User: My target is a C-type lectin domain-containing protein from Percomorphaceae, possibly just one domain of it.

Target sequence: MCCFFFMADKLILIKENKTWEEALDYCRIFHRGLVSITNPYQQRWAEVRAKNASSPFVWLSLRYSCTLDLWFWVNDKLVCYEKWSREGKTEDCGRAVGMQSGGQYEWVSQRDNETYNFVCFK

Starting nanobody: EVQLVESGGGLVQAGGSLRLSCAASGFLSKNYYNYWYRQAPGKQRVVVASITRSGSLYYSNSVKGRFTISRDNAKNTVYLQMNSLKPEDTAVYYCARYDYDDYGGETHWGQGTQVTVSS

This is the structural model for those sequences.
């Protein structure tokens, strides 16, 4: 089911620069997972948190699967809501997604070894 | 299906050491993290150590400097070296494998091994 939900999840910005894998681990250990964005309400709440980031992007739980040749949310299987920047959807192994911490708050594929702030479900 | 088997638990005097092992078998993906959790009597199960796929480490404050997580990928085995043990470390220790593959995250658990630290 790819459409809508009515419950708002609380989000928390972690103002520490970590690789995507480290961010995923941190949010799993201390919170309810690295954020996924499946609708425009979640996008708006993530933007509110991301504007306070100290990095140019914040990590989302979106990752490219080289096995299936598709993007997926680690804690969900389907991608239906999208906010990609123009030319920002580079599909390659070792890619995960950062959301801009300002401007249009668009999604950009980044190498998973880059270090950024990130947003967890609290 | 993934199976995890812990070993190496037992009774030890305070200040002593134990080495726990966790052998993984079955269908093993390459996108996973390894964890050691523990559960003391009447308490919630908590993470004591983790190692990511790329080798990044986490330790809880209560074990930092005393416990070391490591793994041998050739043997599909994860270890927890526990030094300077304290009675407060008494718990059932569980290894876990968090698979973050294309179908969302999934955690597989071992059955647990008892560690008892006498004063």
């Amino acid at each position: 089911m790819c459409c809508f939900f009515f419950m708002a999840d609380k989000l928390i910005l972690i103002k520490e620069n970590k690789t995507w894998e480290e961010a995923l681990d941190y949010c799993r250990i201390f919170h309810r997972g690295l954020v996924s964005i499946t609708n425009p309400y979640q996008q708006r709440w993530a933007e509110v948190r991301a504007k306070n980031a100290s990095s140019p992007f914040v990590w989302l739980s979106l990752r490219y699967s080289c096995t299936l040749d598709l993007w997926f949310w680690v804690n969900d299987k389907l991608v239906c809501y999208e906010k990609w920047s123009r030319e920002g959807k580079t599909e390659d192994c070792g890619r995960a997604v950062g959301m801009q911490s300002g401007g249009q708050y668009e999604w950009v594929s980044q190498r998973d070894n880059e270090t950024y702030n990130f947003v967890c479900f609290k | 299906e993934v199976q995890l088997v812990e070993s190496g638990g037992g009774l030890v005097q305070a200040g002593g050491s134990l080495r726990l092992s966790c052998a993984a078998s079955g269908f093993l993906s390459k996108n996973y993290y390894n964890y050691w959790y523990r559960q003391a009597p009447g308490k919630q199960r908590v993470v004591v150590a983790s190692i990511t796929r790329s080798g990044s480490l986490y330790y809880s404050n209560s074990v930092k400097g005393r416990f070391t997580i490591s793994r041998d990928n050739a043997k599909n085995t994860v270890y927890l070296q526990m030094n300077s043990l304290k009675p407060e470390d008494t718990a059932v220790y569980y290894c876990a494998r968090y698979d973050y593959d294309d179908y969302g995250g999934e955690t597989h658990w071992g059955q647990g091994t008892q560690v008892t630290v006498s004063s």

Where does the nanobody sit?

Model: Mainly against the target helix running from Trp20 to Phe30, with its CDR3 also reaching target Ser65 and Val74. Numbering is sequential along each chain, not by an antibody scheme. All structures and outcomes here are computed predictions, untested by experiment.

User: Does serine in place of Arg53 bring about stronger binding than the start has?

Model: No, predicted binding weakens sharply. In CDR2, Arg53 forms a salt bridge with target Glu21, though it also lies near the like charge of target Arg63. With serine, no reliable complex emerges, so the salt bridge may matter in this setting. The start remains the working design.

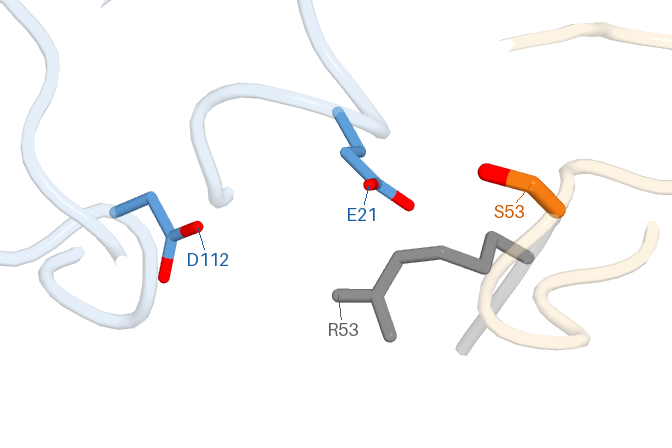
Serine in place of Arg53, with the old side chain gray, the new one orange, and target residues, here Glu21 and Asp112, blue. In every panel, a dashed line is a polar contact in that particular model; only those that persist from model to model count as bonds in the text.

User: Would ordering lysine in place of Ser56 give me a better binder?

Model: No, a far worse one is predicted. Ser56 in CDR2 hydrogen-bonds to target Glu22, whereas the lysine variant cannot be placed with confidence. Despite its complementary charge, lysine may be too long for this close contact.

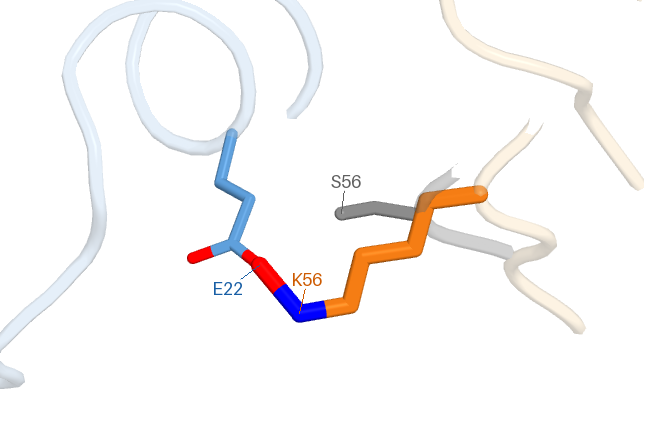
Lysine in place of Ser56, with target Glu22.

User: Can glycine in place of Asp101 out-bind the working design?

Model: Yes, it is predicted to, and the edit is kept. Either residue only grazes target Phe72, but elsewhere in CDR3, Tyr103 now rests on target Leu70 and Phe72, and Tyr100 on target Glu21. Binder Arg53 is no longer near target Arg63, while binder Asp102 leaves target Leu68. Glycine's flexibility may let the loop settle better.

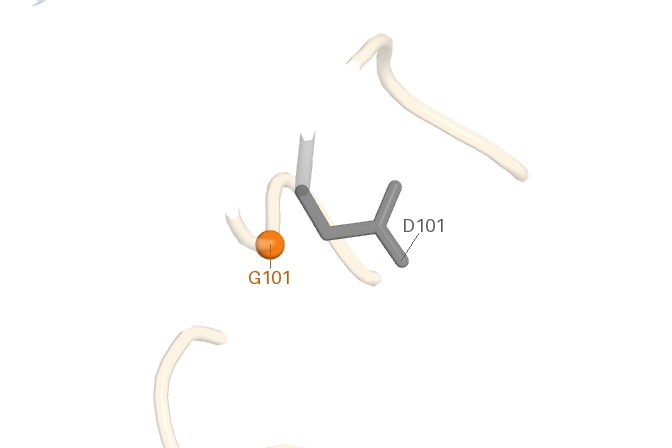
Glycine in place of Asp101, with no target residue near enough to draw.

User: Estimate whether glutamine in place of Tyr35 improves, impairs or maintains binding.

Model: A large improvement is predicted, and this edit also carries forward. Tyr35 in CDR1 hydrogen-bonds to target Asp25 and Arg28 and touches Ile29; glutamine keeps only the Asp25 bond. However, binder Tyr33 trades its bond to the target's Glu21 backbone for bonds to Asp25 and Arg28, and binder Asn31 bonds to target Arg63, although binder Thr52 loses contact with Asp25. The slimmer side chain probably lets its neighbours fit better.

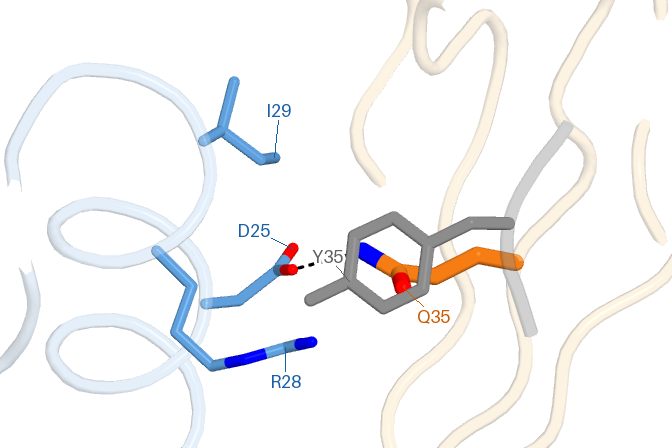
Glutamine in place of Tyr35, with target Asp25, Arg28 and Ile29.

User: Does valine in place of Gly105 strengthen binding?

Model: No, modelled binding weakens greatly. Gly105 in CDR3 makes a backbone-to-backbone hydrogen bond with target Val74. Valine leaves the docking uncertain, perhaps because its branched side chain hinders so close an approach.

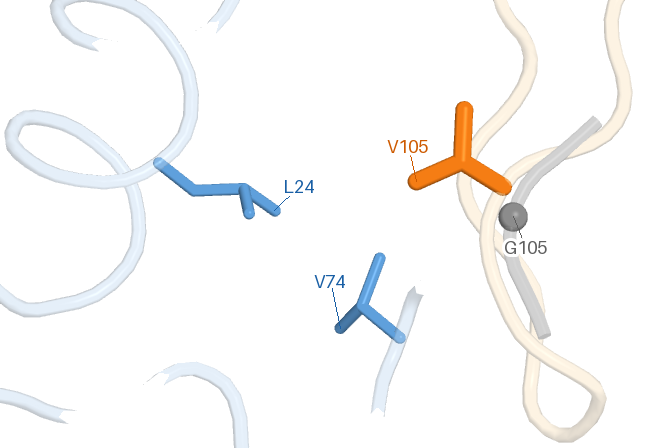
Valine in place of Gly105, with target Leu24 and Val74.

User: Would phenylalanine in place of Gly101 give me a better binder?

Model: No, a much worse one is expected. Gly101 only brushes target Phe72, and adding a ring yields no dependable complex. The bulk may disturb the shape of CDR3.

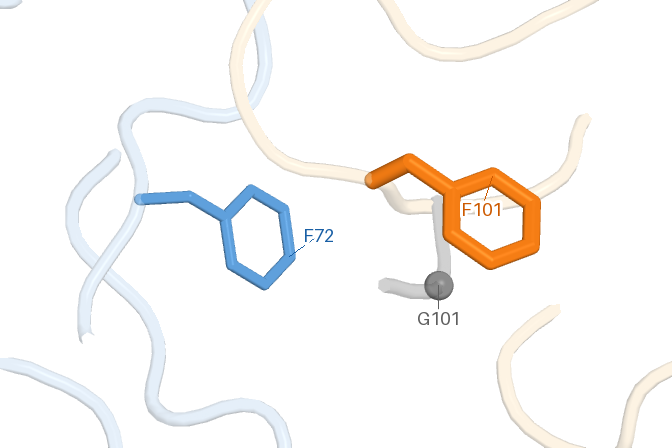
Phenylalanine in place of Gly101, overlaid on the earlier pose, with target Phe72.

User: Can aspartate in place of Gly105 out-bind the working design?

Model: No, it falls short in the prediction. Aspartate keeps the backbone bond to target Val74 and packs against that residue, but binder Tyr98 loses its own Val74 contact. As with valine, a side chain here seems to interfere with the fit.

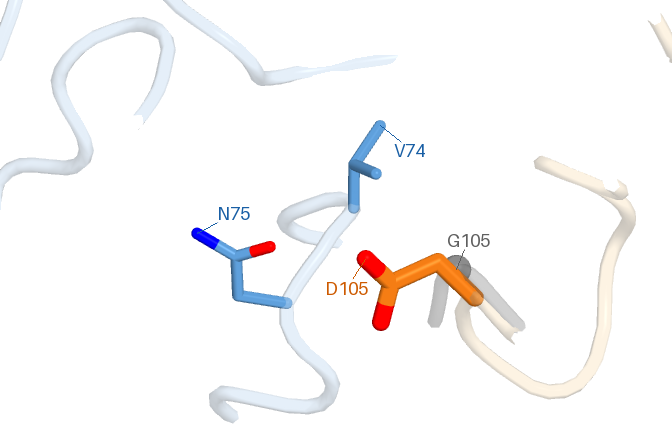
Aspartate in place of Gly105, with target Val74 and Asn75.

User: What is your estimate for glycine in place of Ser50?

Model: It is predicted to impair binding severely. Ser50 in CDR2 hydrogen-bonds to target Asp25. Without that hydroxyl the nanobody has no convincing placement, suggesting that the bond is an anchor.

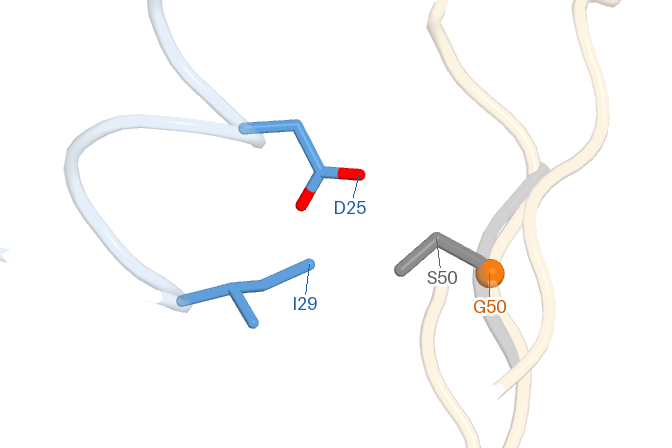
Glycine in place of Ser50, overlaid on the earlier pose, with target Asp25 and Ile29.

User: Does arginine in place of Ser50 bring stronger binding?

Model: No, computed binding is far weaker. Arginine could in principle replace serine's bond to target Asp25 with a salt bridge, but no trustworthy complex results. There is probably room only for a small polar group.

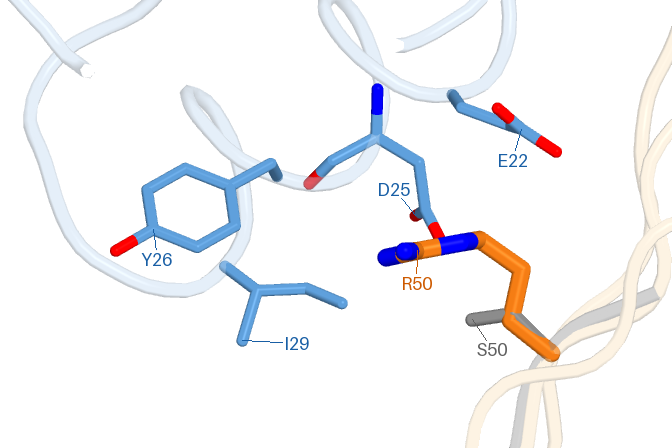
Arginine in place of Ser50, overlaid on the earlier pose, with target Glu22, Asp25, Tyr26 and Ile29.

User: Would ordering glutamate in place of Tyr58 get me a better binder?

Model: No, a far worse one, by prediction. Tyr58 in CDR2 lies against target Ile29 and Phe30, and with glutamate the binding mode becomes uncertain. A charged group is presumably a poor cover for that hydrophobic patch.

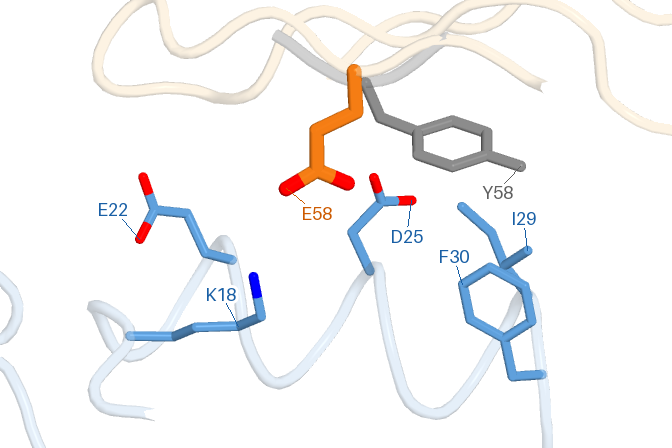
Glutamate in place of Tyr58, overlaid on the earlier pose, with target residues including Ile29 and Phe30.

User: Can alanine in place of Gly101 out-bind the working design?

Model: No, it is predicted to fall short. Alanine grazes target Phe72 just as glycine does, and binder Gln35 even gains a bond to target Arg28. The contacts do not explain the loss; the loop may prefer glycine's backbone freedom.

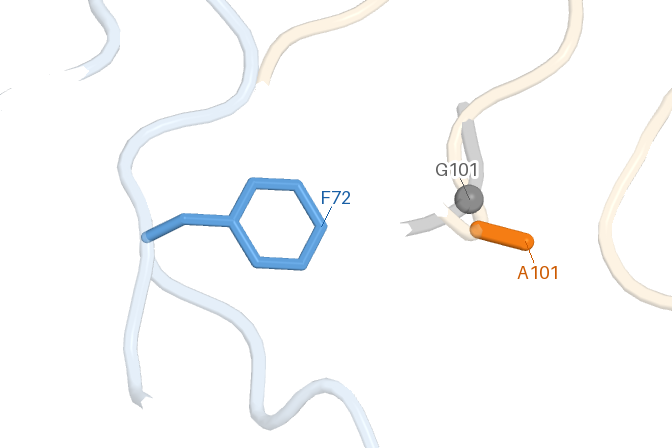
Alanine in place of Gly101, with target Phe72.

User: Estimate the effect of tyrosine in place of Gly101.

Model: It is expected to impair binding heavily. Glycine hardly meets target Phe72, yet tyrosine leaves no reliable fit at all. Glycine also outdoes aspartate, alanine and phenylalanine here, which points to a role in shaping the loop.

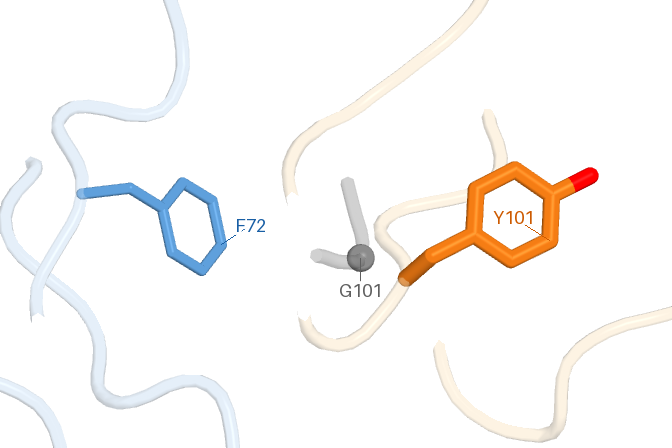
Tyrosine in place of Gly101, with target Phe72.

User: Does serine in place of Arg53 strengthen binding in the present working design?

Model: Yes, stronger binding is predicted, and the edit is kept. Arg53 now forms its salt bridge with target Asp112 and sits near target Arg63. Serine gives up that bridge but removes the like-charge pairing, keeps a backbone hydrogen bond to target Glu21 and adds a side-chain one. The same edit fares badly in the first round, so its value apparently depends on Gly101, Gln35 or both being in the binder.

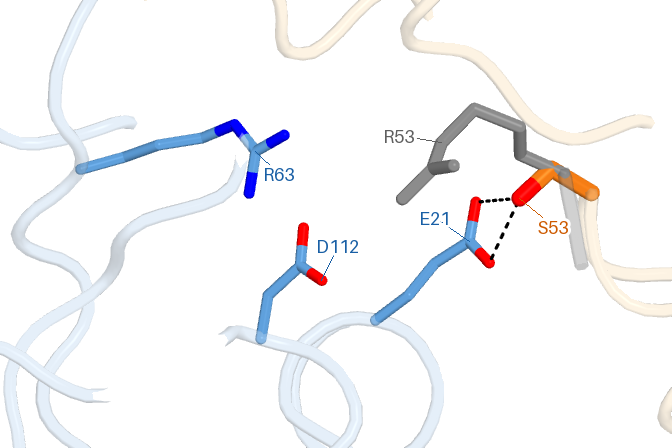
Serine in place of Arg53, with target Glu21, Arg63 and Asp112.

User: Would phenylalanine in place of Tyr32 give me a better binder?

Model: No, a roughly equivalent one is predicted, so tyrosine stays. Either ring at this CDR1 position only skims target Glu21, and the hydroxyl seems to contribute little.

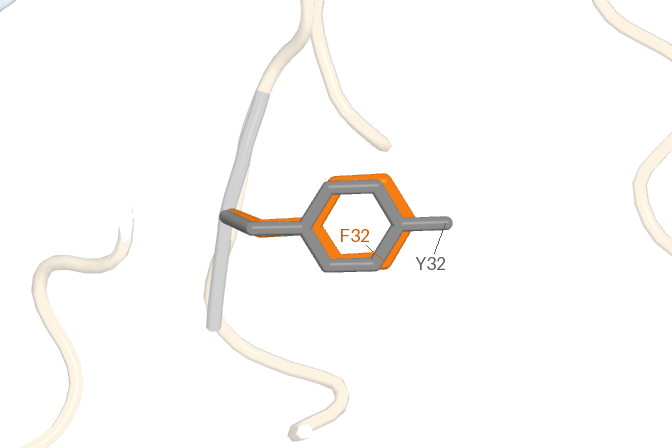
Phenylalanine in place of Tyr32, with no target residue near enough to draw.

User: Can tyrosine in place of Gln35 out-bind the working design?

Model: No, its predicted binding falls far short. Tyrosine keeps the bond to target Asp25, adds one to Arg28, and packs against Asp25 and Ile29; binder Ser54 also gains a bond to target Glu21. But binder Tyr33 gives up Asp25 and Arg28 for the Glu21 backbone. This mirrors the fourth round and suggests that the placement of Tyr33 matters more than extra contacts at position 35.

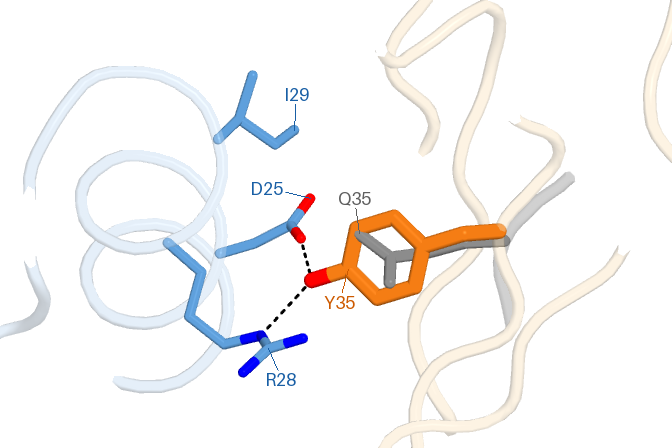
Tyrosine in place of Gln35, with target Asp25, Arg28 and Ile29.

User: Is lysine in place of Thr52 likely to improve, impair or maintain binding?

Model: A large impairment is predicted. Thr52 in CDR2 rests against target Glu21, while the lysine variant finds no clear docking position. A long side chain probably crowds the helix, acidic though it is.

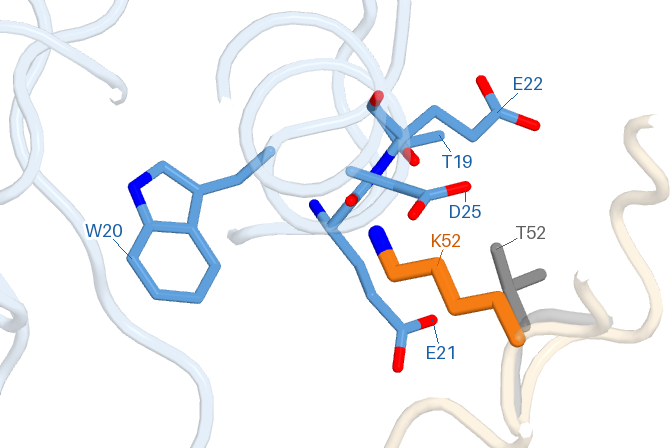
Lysine in place of Thr52, overlaid on the earlier pose, with target residues including Glu21, Glu22 and Asp25.

User: Does tyrosine in place of Asp102 bring about stronger binding?

Model: No, predicted binding about matches the working design, which stays unchanged. Asp102 in CDR3 hydrogen-bonds to target Ser65 and Thr67. Tyrosine instead lies against target Leu68, Leu70 and Phe72, with a backbone bond to Lys77. Meanwhile, binder Asn31, Tyr33 and Tyr98 lose contacts with target Arg63, Glu21 and Val74, respectively. The gains and losses appear to cancel.

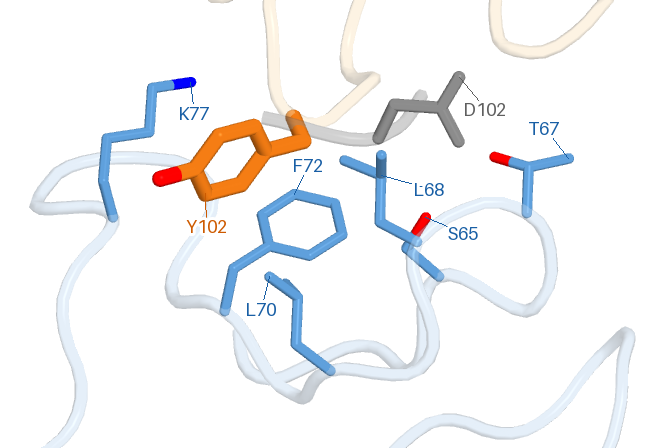
Tyrosine in place of Asp102, with target Ser65, Thr67, Leu68, Leu70, Phe72 and Lys77.

User: Which design ranks highest overall?

Model: The one with glutamine in place of Tyr35, serine in place of Arg53 and glycine in place of Asp101. It is predicted to bind far better than the start, with a confidently modelled interface.

Its sequence: EVQLVESGGGLVQAGGSLRLSCAASGFLSKNYYNQWYRQAPGKQRVVVASITSSGSLYYSNSVKGRFTISRDNAKNTVYLQMNSLKPEDTAVYYCARYDYGDYGGETHWGQGTQVTVSS

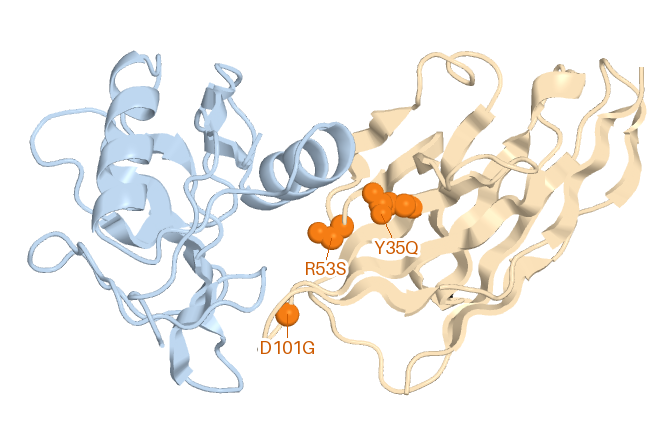
The whole final complex, target pale blue and binder pale orange, with side chains that differ from the start as orange spheres.

User: What does this target want from a binder?

Model: The predictions favor neutral hydrogen-bonding groups facing the acidic helix: binder Ser53 for target Glu21, Ser56 for target Glu22, Gln35 for target Asp25, and Tyr33 for target Asp25 and Arg28. They also favor keeping binder Ser50 and Thr52 small and polar.

Aromatic rings cover the hydrophobic parts, with binder Tyr58 on target Ile29 and Phe30, and binder Tyr98 and Tyr100 around target Leu24. CDR3 does best with glycine at 101 and at 105, where its backbone meets target Val74. Binder position 32 accepts phenylalanine, and 102 accepts tyrosine.

The predictions disfavor long, positive side chains at binder positions 50, 52 and 56, glutamate at 58, tyrosine at 35, and added bulk at either of those glycines.